User: A phenylalanine on one of the target's helices offers its ring to the binder, with alanines and basic residues nearby. The target is a DsrE family protein from Desulfurobacterium, possibly a single domain of it, and the binder is a 66-residue minibinder.

Target sequence: MKLAVVVGTNEVKRMRSALKFVNAAVTDSEVKLFILGECFKDKILDVEELHLKEAIESFLERGGKIYTCGTCIVVKKFIKDGEEGVCPLSTMEDLYEIIKWADKVIYF

Starting binder: DEFERIIRRFIEDFIEDDEDDFEDLLSAFAGILSNSDEEDIRIVASVLADFYGDYDEEEFLNLLLN

Co-folded model of the target and the binder:
Amino acid sequence: MKLAVVVGTNEVKRMRSALKFVNAAVTDSEVKLFILGECFKDKILDVEELHLKEAIESFLERGGKIYTCGTCIVVKKFIKDGEEGVCPLSTMEDLYEIIKWADKVIYF
Amino acid sequence: DEFERIIRRFIEDFIEDDEDDFEDLLSAFAGILSNSDEEDIRIVASVLADFYGDYDEEEFLNLLLN
Repeated sequence: MKLAVVVGTNEVKRMRSALKFVNAAVTDSEVKLFILGECFKDKILDVEELHLKEAIESFLERGGKIYTCGTCIVVKKFIKDGEEGVCPLSTMEDLYEIIKWADKVIYF
Repeated sequence: DEFERIIRRFIEDFIEDDEDDFEDLLSAFAGILSNSDEEDIRIVASVLADFYGDYDEEEFLNLLLN
């Protein structure tokens, strides 16, 4: 199955849930995670929280792909430049192409 | 079914995290299922009923559709 997961929130609990979901899916599916550029508002996610870092690293290690607009600093704090599976300059056109690619789209 | 397996694994991980409670789980599924078809919503309701014996499948279905 080709699964697209889109995160449109800056809440830590919602991001954690999305990461749990993509890690649950990536063992059986091709998974692309798109994080919208408005994921920060008045809060900075604790990007050094061990649970979030481990979840991102696990997802990428299992072949997951992460796409962000250039304005989502959460992913930049978790992932070093040039890390495989991260596309930090993604656009809304890229999101549209991911949605067309997917068999299912899940929005958090 | 791939989707059912994903849902079961997701709920198992959610239960293992003592920081998350039942209302947070329902909130996550409400967002997840906002664009899902009825078959997928029923799969989620069925799996939830297997893990949380306090509600049956129809009760979970009503919770997810609110």

How do they meet?

Advisor: Every structure and effect here is a prediction, with no binding measurements behind it. That ring is the target's Phe21, which the binder's first helix covers along with Ala24 and Ala25. The binder's second helix reaches the target's Ile106 and Phe108, and an acidic binder loop faces its Arg16 and Lys20. Each variant is compared with the parent, the best design up to that point.

User: Is the interaction likely to be reinforced by Ile6→Met, in the binder's first helix?

Advisor: No, it is likely undermined. Ile6 nestles against the target's Phe21, Ala24 and Ala25. The variant cannot be placed reliably, so its contacts are unknown, but a compact, branched side chain may suit this patch better than a long, flexible one.

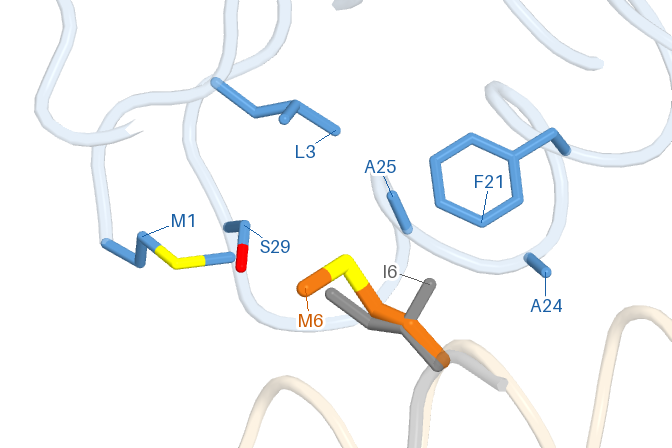
Ile6→Met near the target's Phe21, Ala24 and Ala25, with the old side chain gray, the new one orange and target residues blue. Each close-up shows one of several predicted models, with close polar atoms joined by dashes; only those that persist from model to model count as bonds in the text.

User: Is Phe10→Met, one turn along, predicted to strengthen or weaken binding?

Advisor: It is predicted to weaken it greatly. Phe10 lies against the target's Lys20 and Phe21, and with methionine the pose becomes uncertain. Both side chains are nonpolar, so the broad, rigid ring is probably what matters.

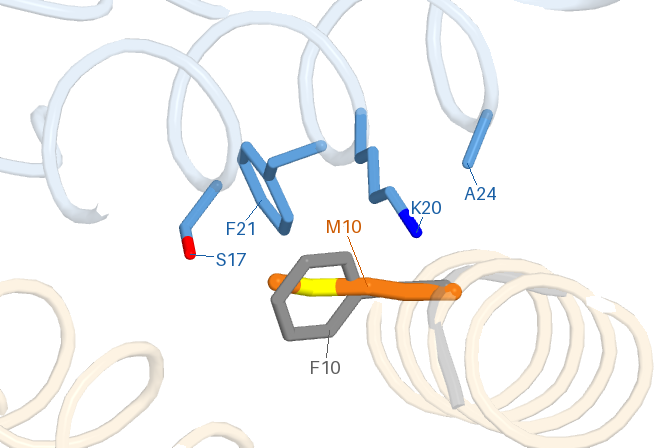
Phe10→Met with the target's Lys20 and Phe21.

User: Does Ile6→Glu weaken the interaction?

Advisor: Yes, severely, in the prediction. Again no dependable pose emerges. Covering the target's Phe21, Ala24 and Ala25 with a carboxylate would strip water from a charge, which may explain why glutamate fares even worse than methionine.

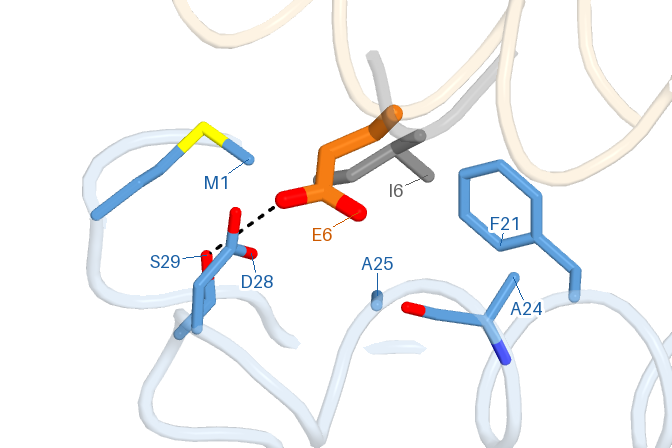
Ile6→Glu among the target's Phe21, Ala24, Ala25 and Asp28.

User: Is Arg9→Trp, also in the first helix, likely to reinforce binding?

Advisor: No, it likely undermines it. Arg9 touches the target's Ala24, hydrogen-bonds to its backbone and to Thr27, and forms a salt bridge with Asp28. The variant's placement is doubtful, but a bulky, uncharged ring seems a poor substitute at this polar edge.

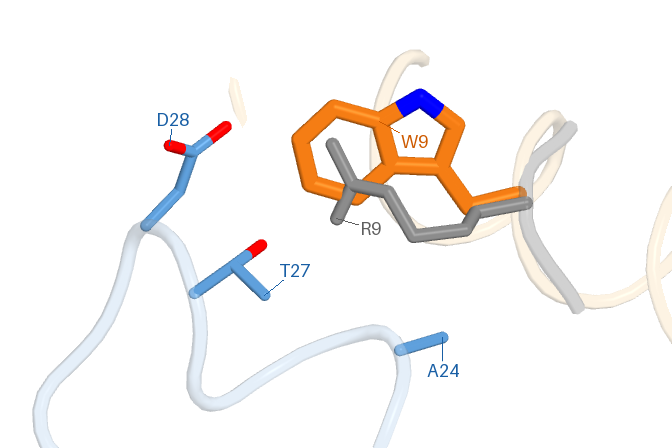
Arg9→Trp beside the target's Ala24, Thr27 and Asp28.

User: Should Leu33→Val, in the second helix, strengthen or weaken binding?

Advisor: It is predicted to strengthen it. Neither residue keeps in contact with the target, but the neighboring binder residue, Ile32, now reaches the target's Phe21. The smaller side chain may let the helix settle differently, though that is only an inference. This variant becomes the parent.

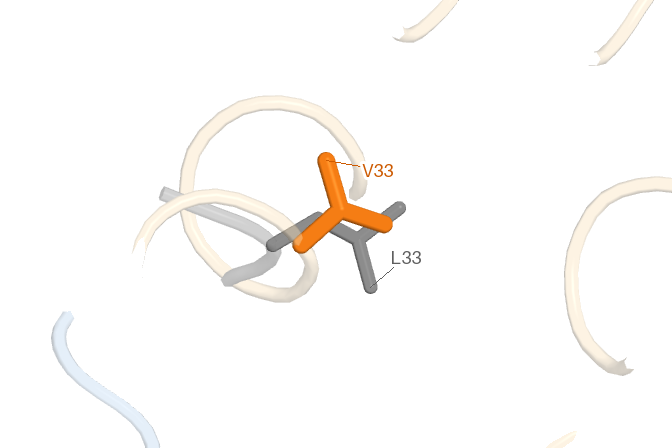
Leu33→Val, with no target residue close enough to draw.

User: Does Ile32→Tyr, next door, weaken the interaction?

Advisor: Yes, the modelled interaction weakens. Isoleucine fits among the target's Phe21, Ile106 and Phe108, whereas tyrosine retains only Ile106. Its long, flat ring probably has the wrong shape for this nonpolar hollow.

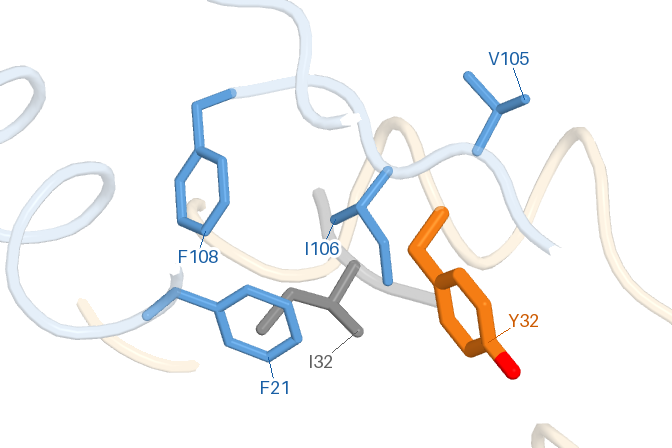
Ile32→Tyr with the target's Phe21, Ile106 and Phe108.

User: Is binding likely to be reinforced by Asp13→Glu, in the first helix?

Advisor: No, it is likely left as is. Either acid only grazes the target's Lys20, so the extra length appears to add nothing.

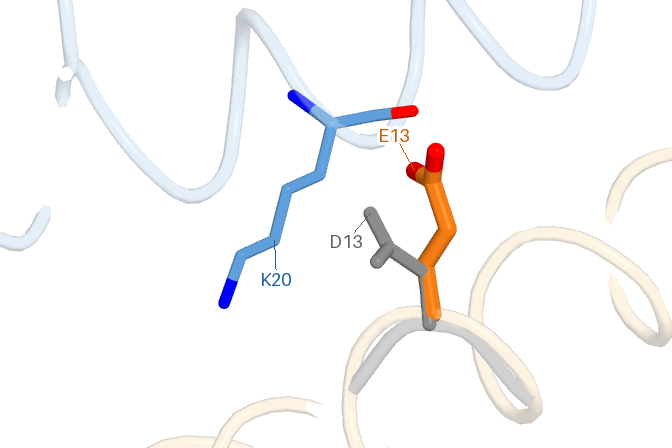
Asp13→Glu near the target's Lys20.

User: Is Ile7→Ala, in the same helix, predicted to strengthen or weaken binding?

Advisor: It is predicted to weaken it. Ile7 only brushes the target's Phe21, and alanine falls short altogether. Binder Arg9 also loses its packing against the target's Thr27, and binder Ser27 its backbone hydrogen bond to Arg14. Ile7 may therefore help brace the binder's helices.

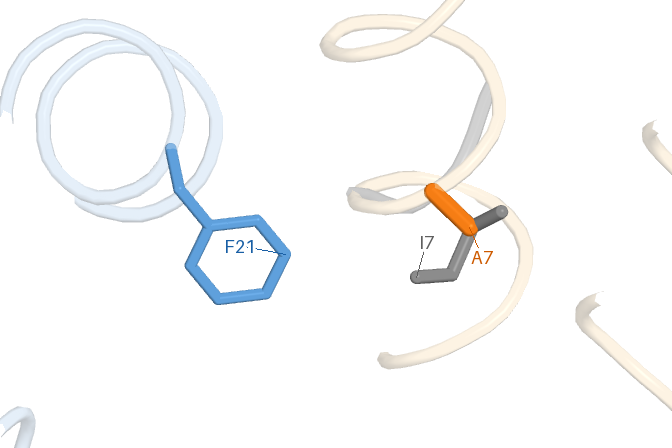
Ile7→Ala near the target's Phe21.

User: Does Glu2→Lys, at the start of that helix, weaken the interaction?

Advisor: No, the predicted interaction is essentially unaffected. Glu2 rests against the target's Met1 and hydrogen-bonds to its backbone, while lysine just skims Met1 and Asp28. That hydrogen bond seems to contribute little.

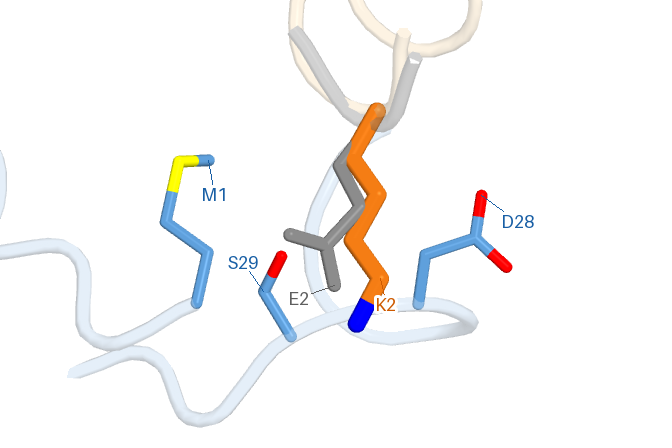
Glu2→Lys beside the target's Met1 and Asp28.

User: Is Gly31→Ile, in the second helix, likely to reinforce the interaction?

Advisor: Yes, it is likely reinforced. Glycine hardly meets the target's Tyr107, whereas isoleucine presses against Arg14 and Phe108, plausibly filling vacant space. Elsewhere, binder Asp13 gains a salt bridge to Lys20, Glu19 a backbone hydrogen bond to Lys13, and Asn35 contact with Ile106. Binder Ile32 lets go of Ile106, and Ser27 loses its backbone bond to Arg14. The new parent carries Val33 and Ile31.

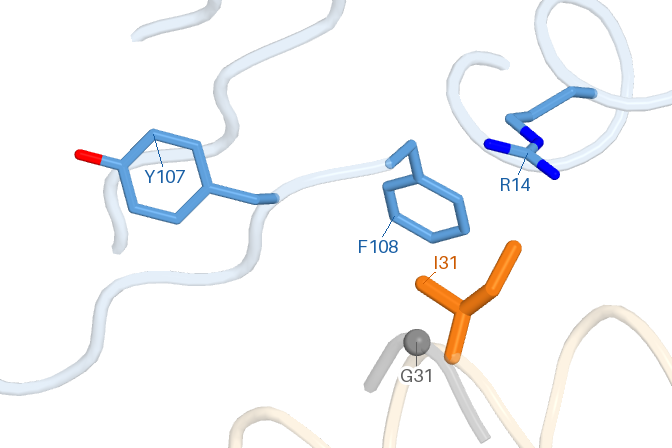
Gly31→Ile with the target's Arg14, Tyr107 and Phe108.

User: Is Arg5→Glu, in the first helix, expected to strengthen or weaken binding?

Advisor: Neither; predicted binding stays about the same. Arg5 forms a salt bridge with the target's Asp28, and glutamate finds no lasting partner. Ion pairs at an interface's edge often earn little because water competes for both charges.

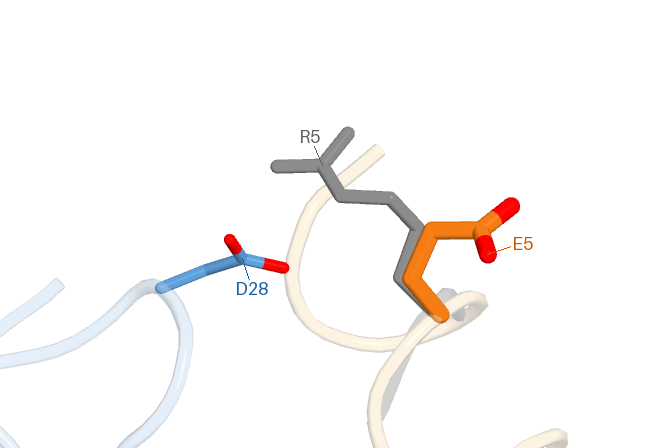
Arg5→Glu near the target's Asp28.

User: Does Glu2→Leu weaken the interaction?

Advisor: No, it is computed to be essentially unaffected. Leucine gives up the hydrogen bond to the target's Met1 but lies against Met1 and Asp28, and binder Ser36 gains a hydrogen bond to Lys104. These exchanges bring no evident net benefit.

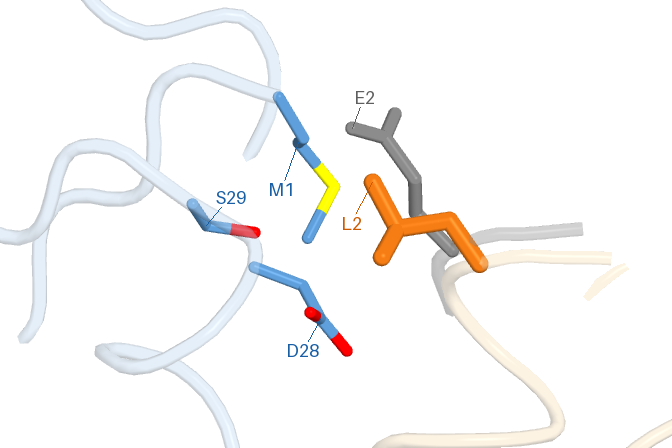
Glu2→Leu beside the target's Met1 and Asp28.

User: Is binding likely to be reinforced by Leu63→Met, in the fourth helix?

Advisor: No, it is likely unchanged. Neither side chain engages the target, and the binder apparently accommodates either nonpolar residue.

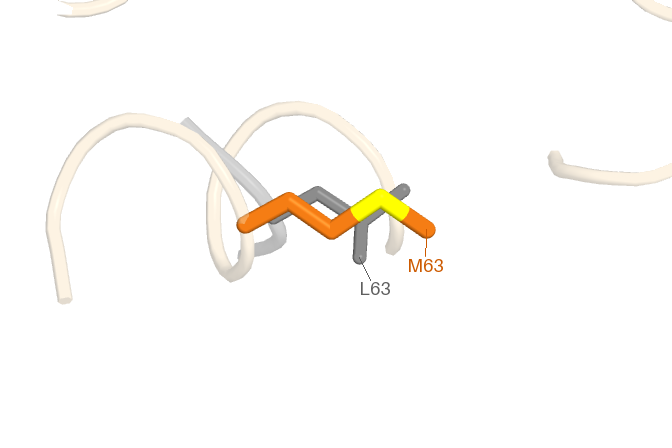
Leu63→Met, with no target residue near enough to show.

User: Is the Glu2→Arg variant predicted to strengthen or weaken binding?

Advisor: Neither; predicted binding holds about level. Arginine touches the target's Met1 and Asp28, and the backbone hydrogen bond moves from Met1 to Asp28. With acidic, basic and nonpolar residues faring alike, binder position 2 looks permissive.

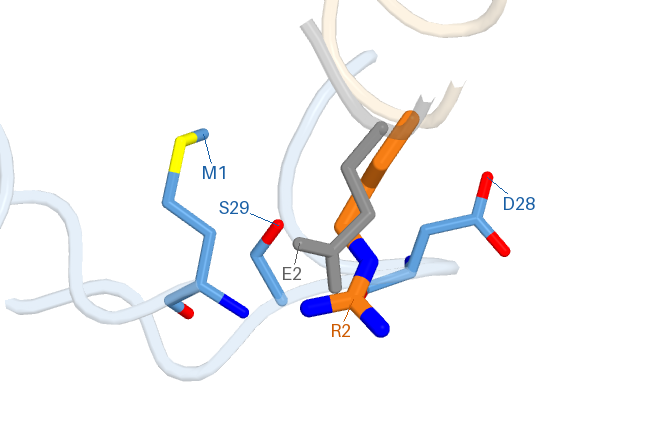
Glu2→Arg with the target's Met1, Asp28 and Ser29.

User: Does Phe3→Gly, beside it, weaken the interaction?

Advisor: Yes, it is predicted to. Phe3 leans on the target's Lys104, whose hydrocarbon stem can support a ring, and glycine loses that contact. Glycine also tends to loosen helices, so either effect could be responsible.

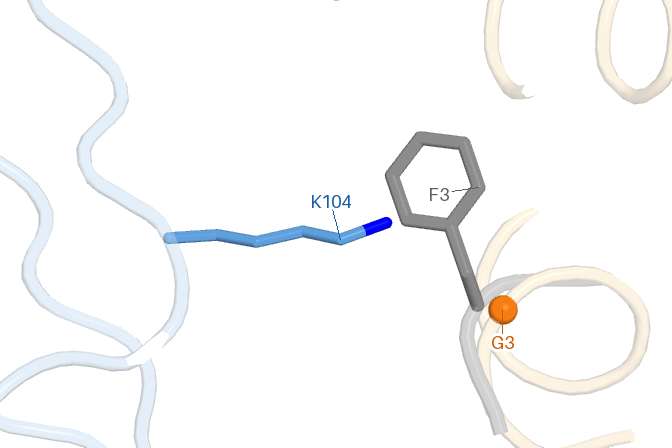
Phe3→Gly near the target's Lys104.

User: Is Ile32→Ser likely to reinforce the interaction?

Advisor: No, it is likely undermined badly. Serine hydrogen-bonds to the backbone of the target's Tyr107 but abandons Phe21 and Phe108. Binder Ile7 gains contact with Phe21, while Asp13 and Phe14 come away from Lys20. Taken with tyrosine, this suggests the hollow needs nonpolar bulk of about isoleucine's size and shape.

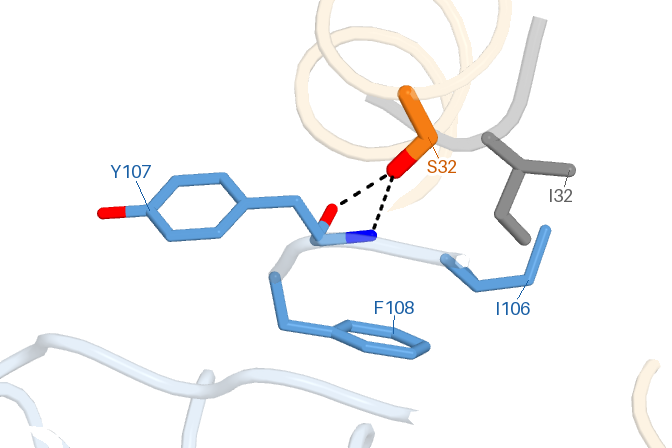
Ile32→Ser with the target's Ile106, Tyr107 and Phe108, the old binder overlaid on the new pose.

User: Should Asp20→Phe, in the acidic loop, strengthen or weaken binding?

Advisor: It is predicted to strengthen it greatly. Aspartate forms salt bridges with the target's Lys13, Arg16 and Lys20, and phenylalanine nestles against those same residues. Binder Asp17 also gains packing against Lys20, and Ile32 returns to Ile106. Lysine and arginine have long hydrocarbon stems, so the ring probably buries these while neighboring acids still pair with the charged tips. Phe20 joins Val33 and Ile31 in the parent.

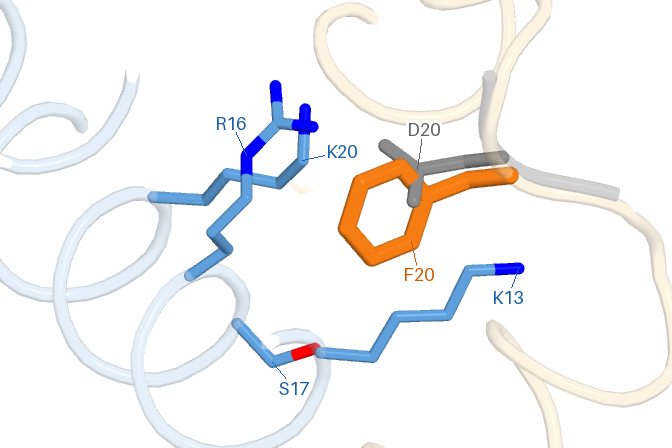
Asp20→Phe among the target's Lys13, Arg16 and Lys20.

User: Does Glu19→Ser, in that loop, weaken the interaction?

Advisor: No, the modelled interaction is essentially unaffected. Serine keeps the backbone hydrogen bond to the target's Lys13, replaces the Arg16 salt bridge with a hydrogen bond, and loses the bond to His51. Binder Ile32 also slips off Phe108. A neutral polar group seems sufficient here.

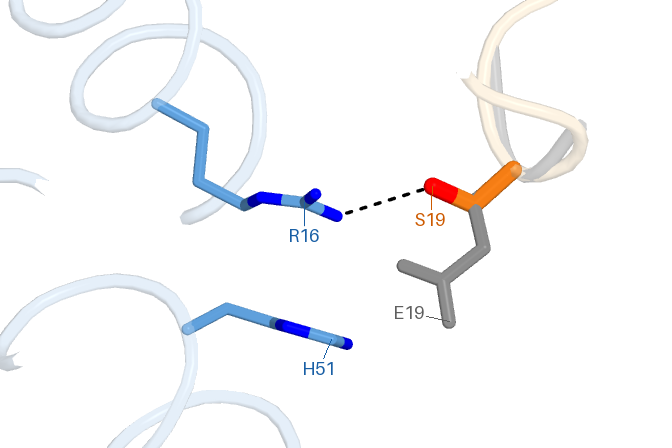
Glu19→Ser near the target's Arg16 and His51.

User: Is the interaction likely to be reinforced by Arg9→Lys?

Advisor: No, it is likely left as is. Lysine loses the hydrogen bond to the backbone of the target's Ala24, but still touches that residue, hydrogen-bonds to Thr27 and pairs with Asp28. Given the tryptophan result, a slender, positive side chain appears to be what counts.

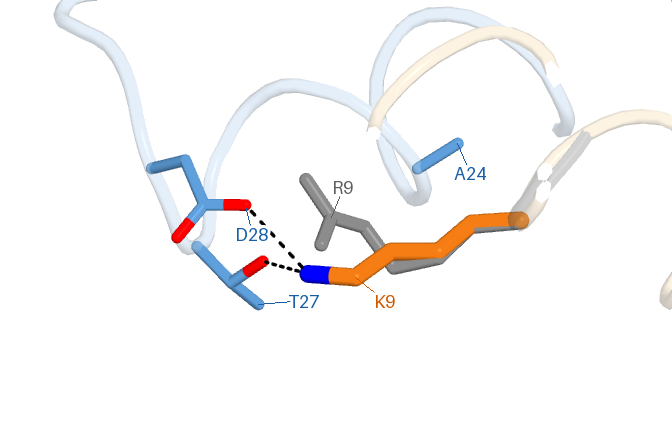
Arg9→Lys beside the target's Ala24, Thr27 and Asp28.

User: Which design comes out best overall?

Advisor: The one combining Leu33→Val, Gly31→Ile and Asp20→Phe. It is predicted to bind far better than the starting design, and its interface is modelled with confidence.

Final binder: DEFERIIRRFIEDFIEDDEFDFEDLLSAFAIIVSNSDEEDIRIVASVLADFYGDYDEEEFLNLLLN

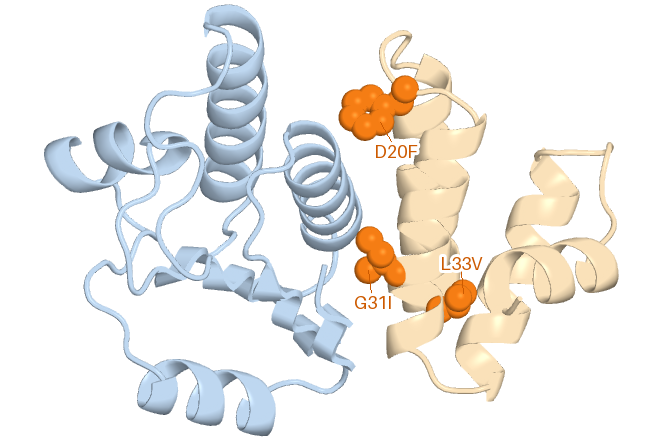
The whole final complex, target pale blue and binder pale orange, with side chains that differ from the start as orange spheres.

User: What does this target want from a binder?

Advisor: The predictions favor well-fitted nonpolar contact around the target's Phe21. On the binder, that means branched Ile6 over Phe21, Ala24 and Ala25, aromatic Phe10 against Lys20 and Phe21, and Ile32 among Phe21, Ile106 and Phe108. Ile31 extends the contact to Arg14, Phe3 covers Lys104, and Ile7 and Val33 seem to help indirectly.

At the target's Lys13, Arg16 and Lys20, they favor a ring at binder position 20, with acidic neighbors, over simple charge matching. Position 9 suits arginine or lysine facing Asp28, while positions 2, 5, 13, 19 and 63 tolerate the substitutions tried.

The changes they argue against are methionine at 6 or 10, a negative charge at 6, tryptophan at 9, tyrosine or serine at 32, and trimming away the side chains at 3 and 7.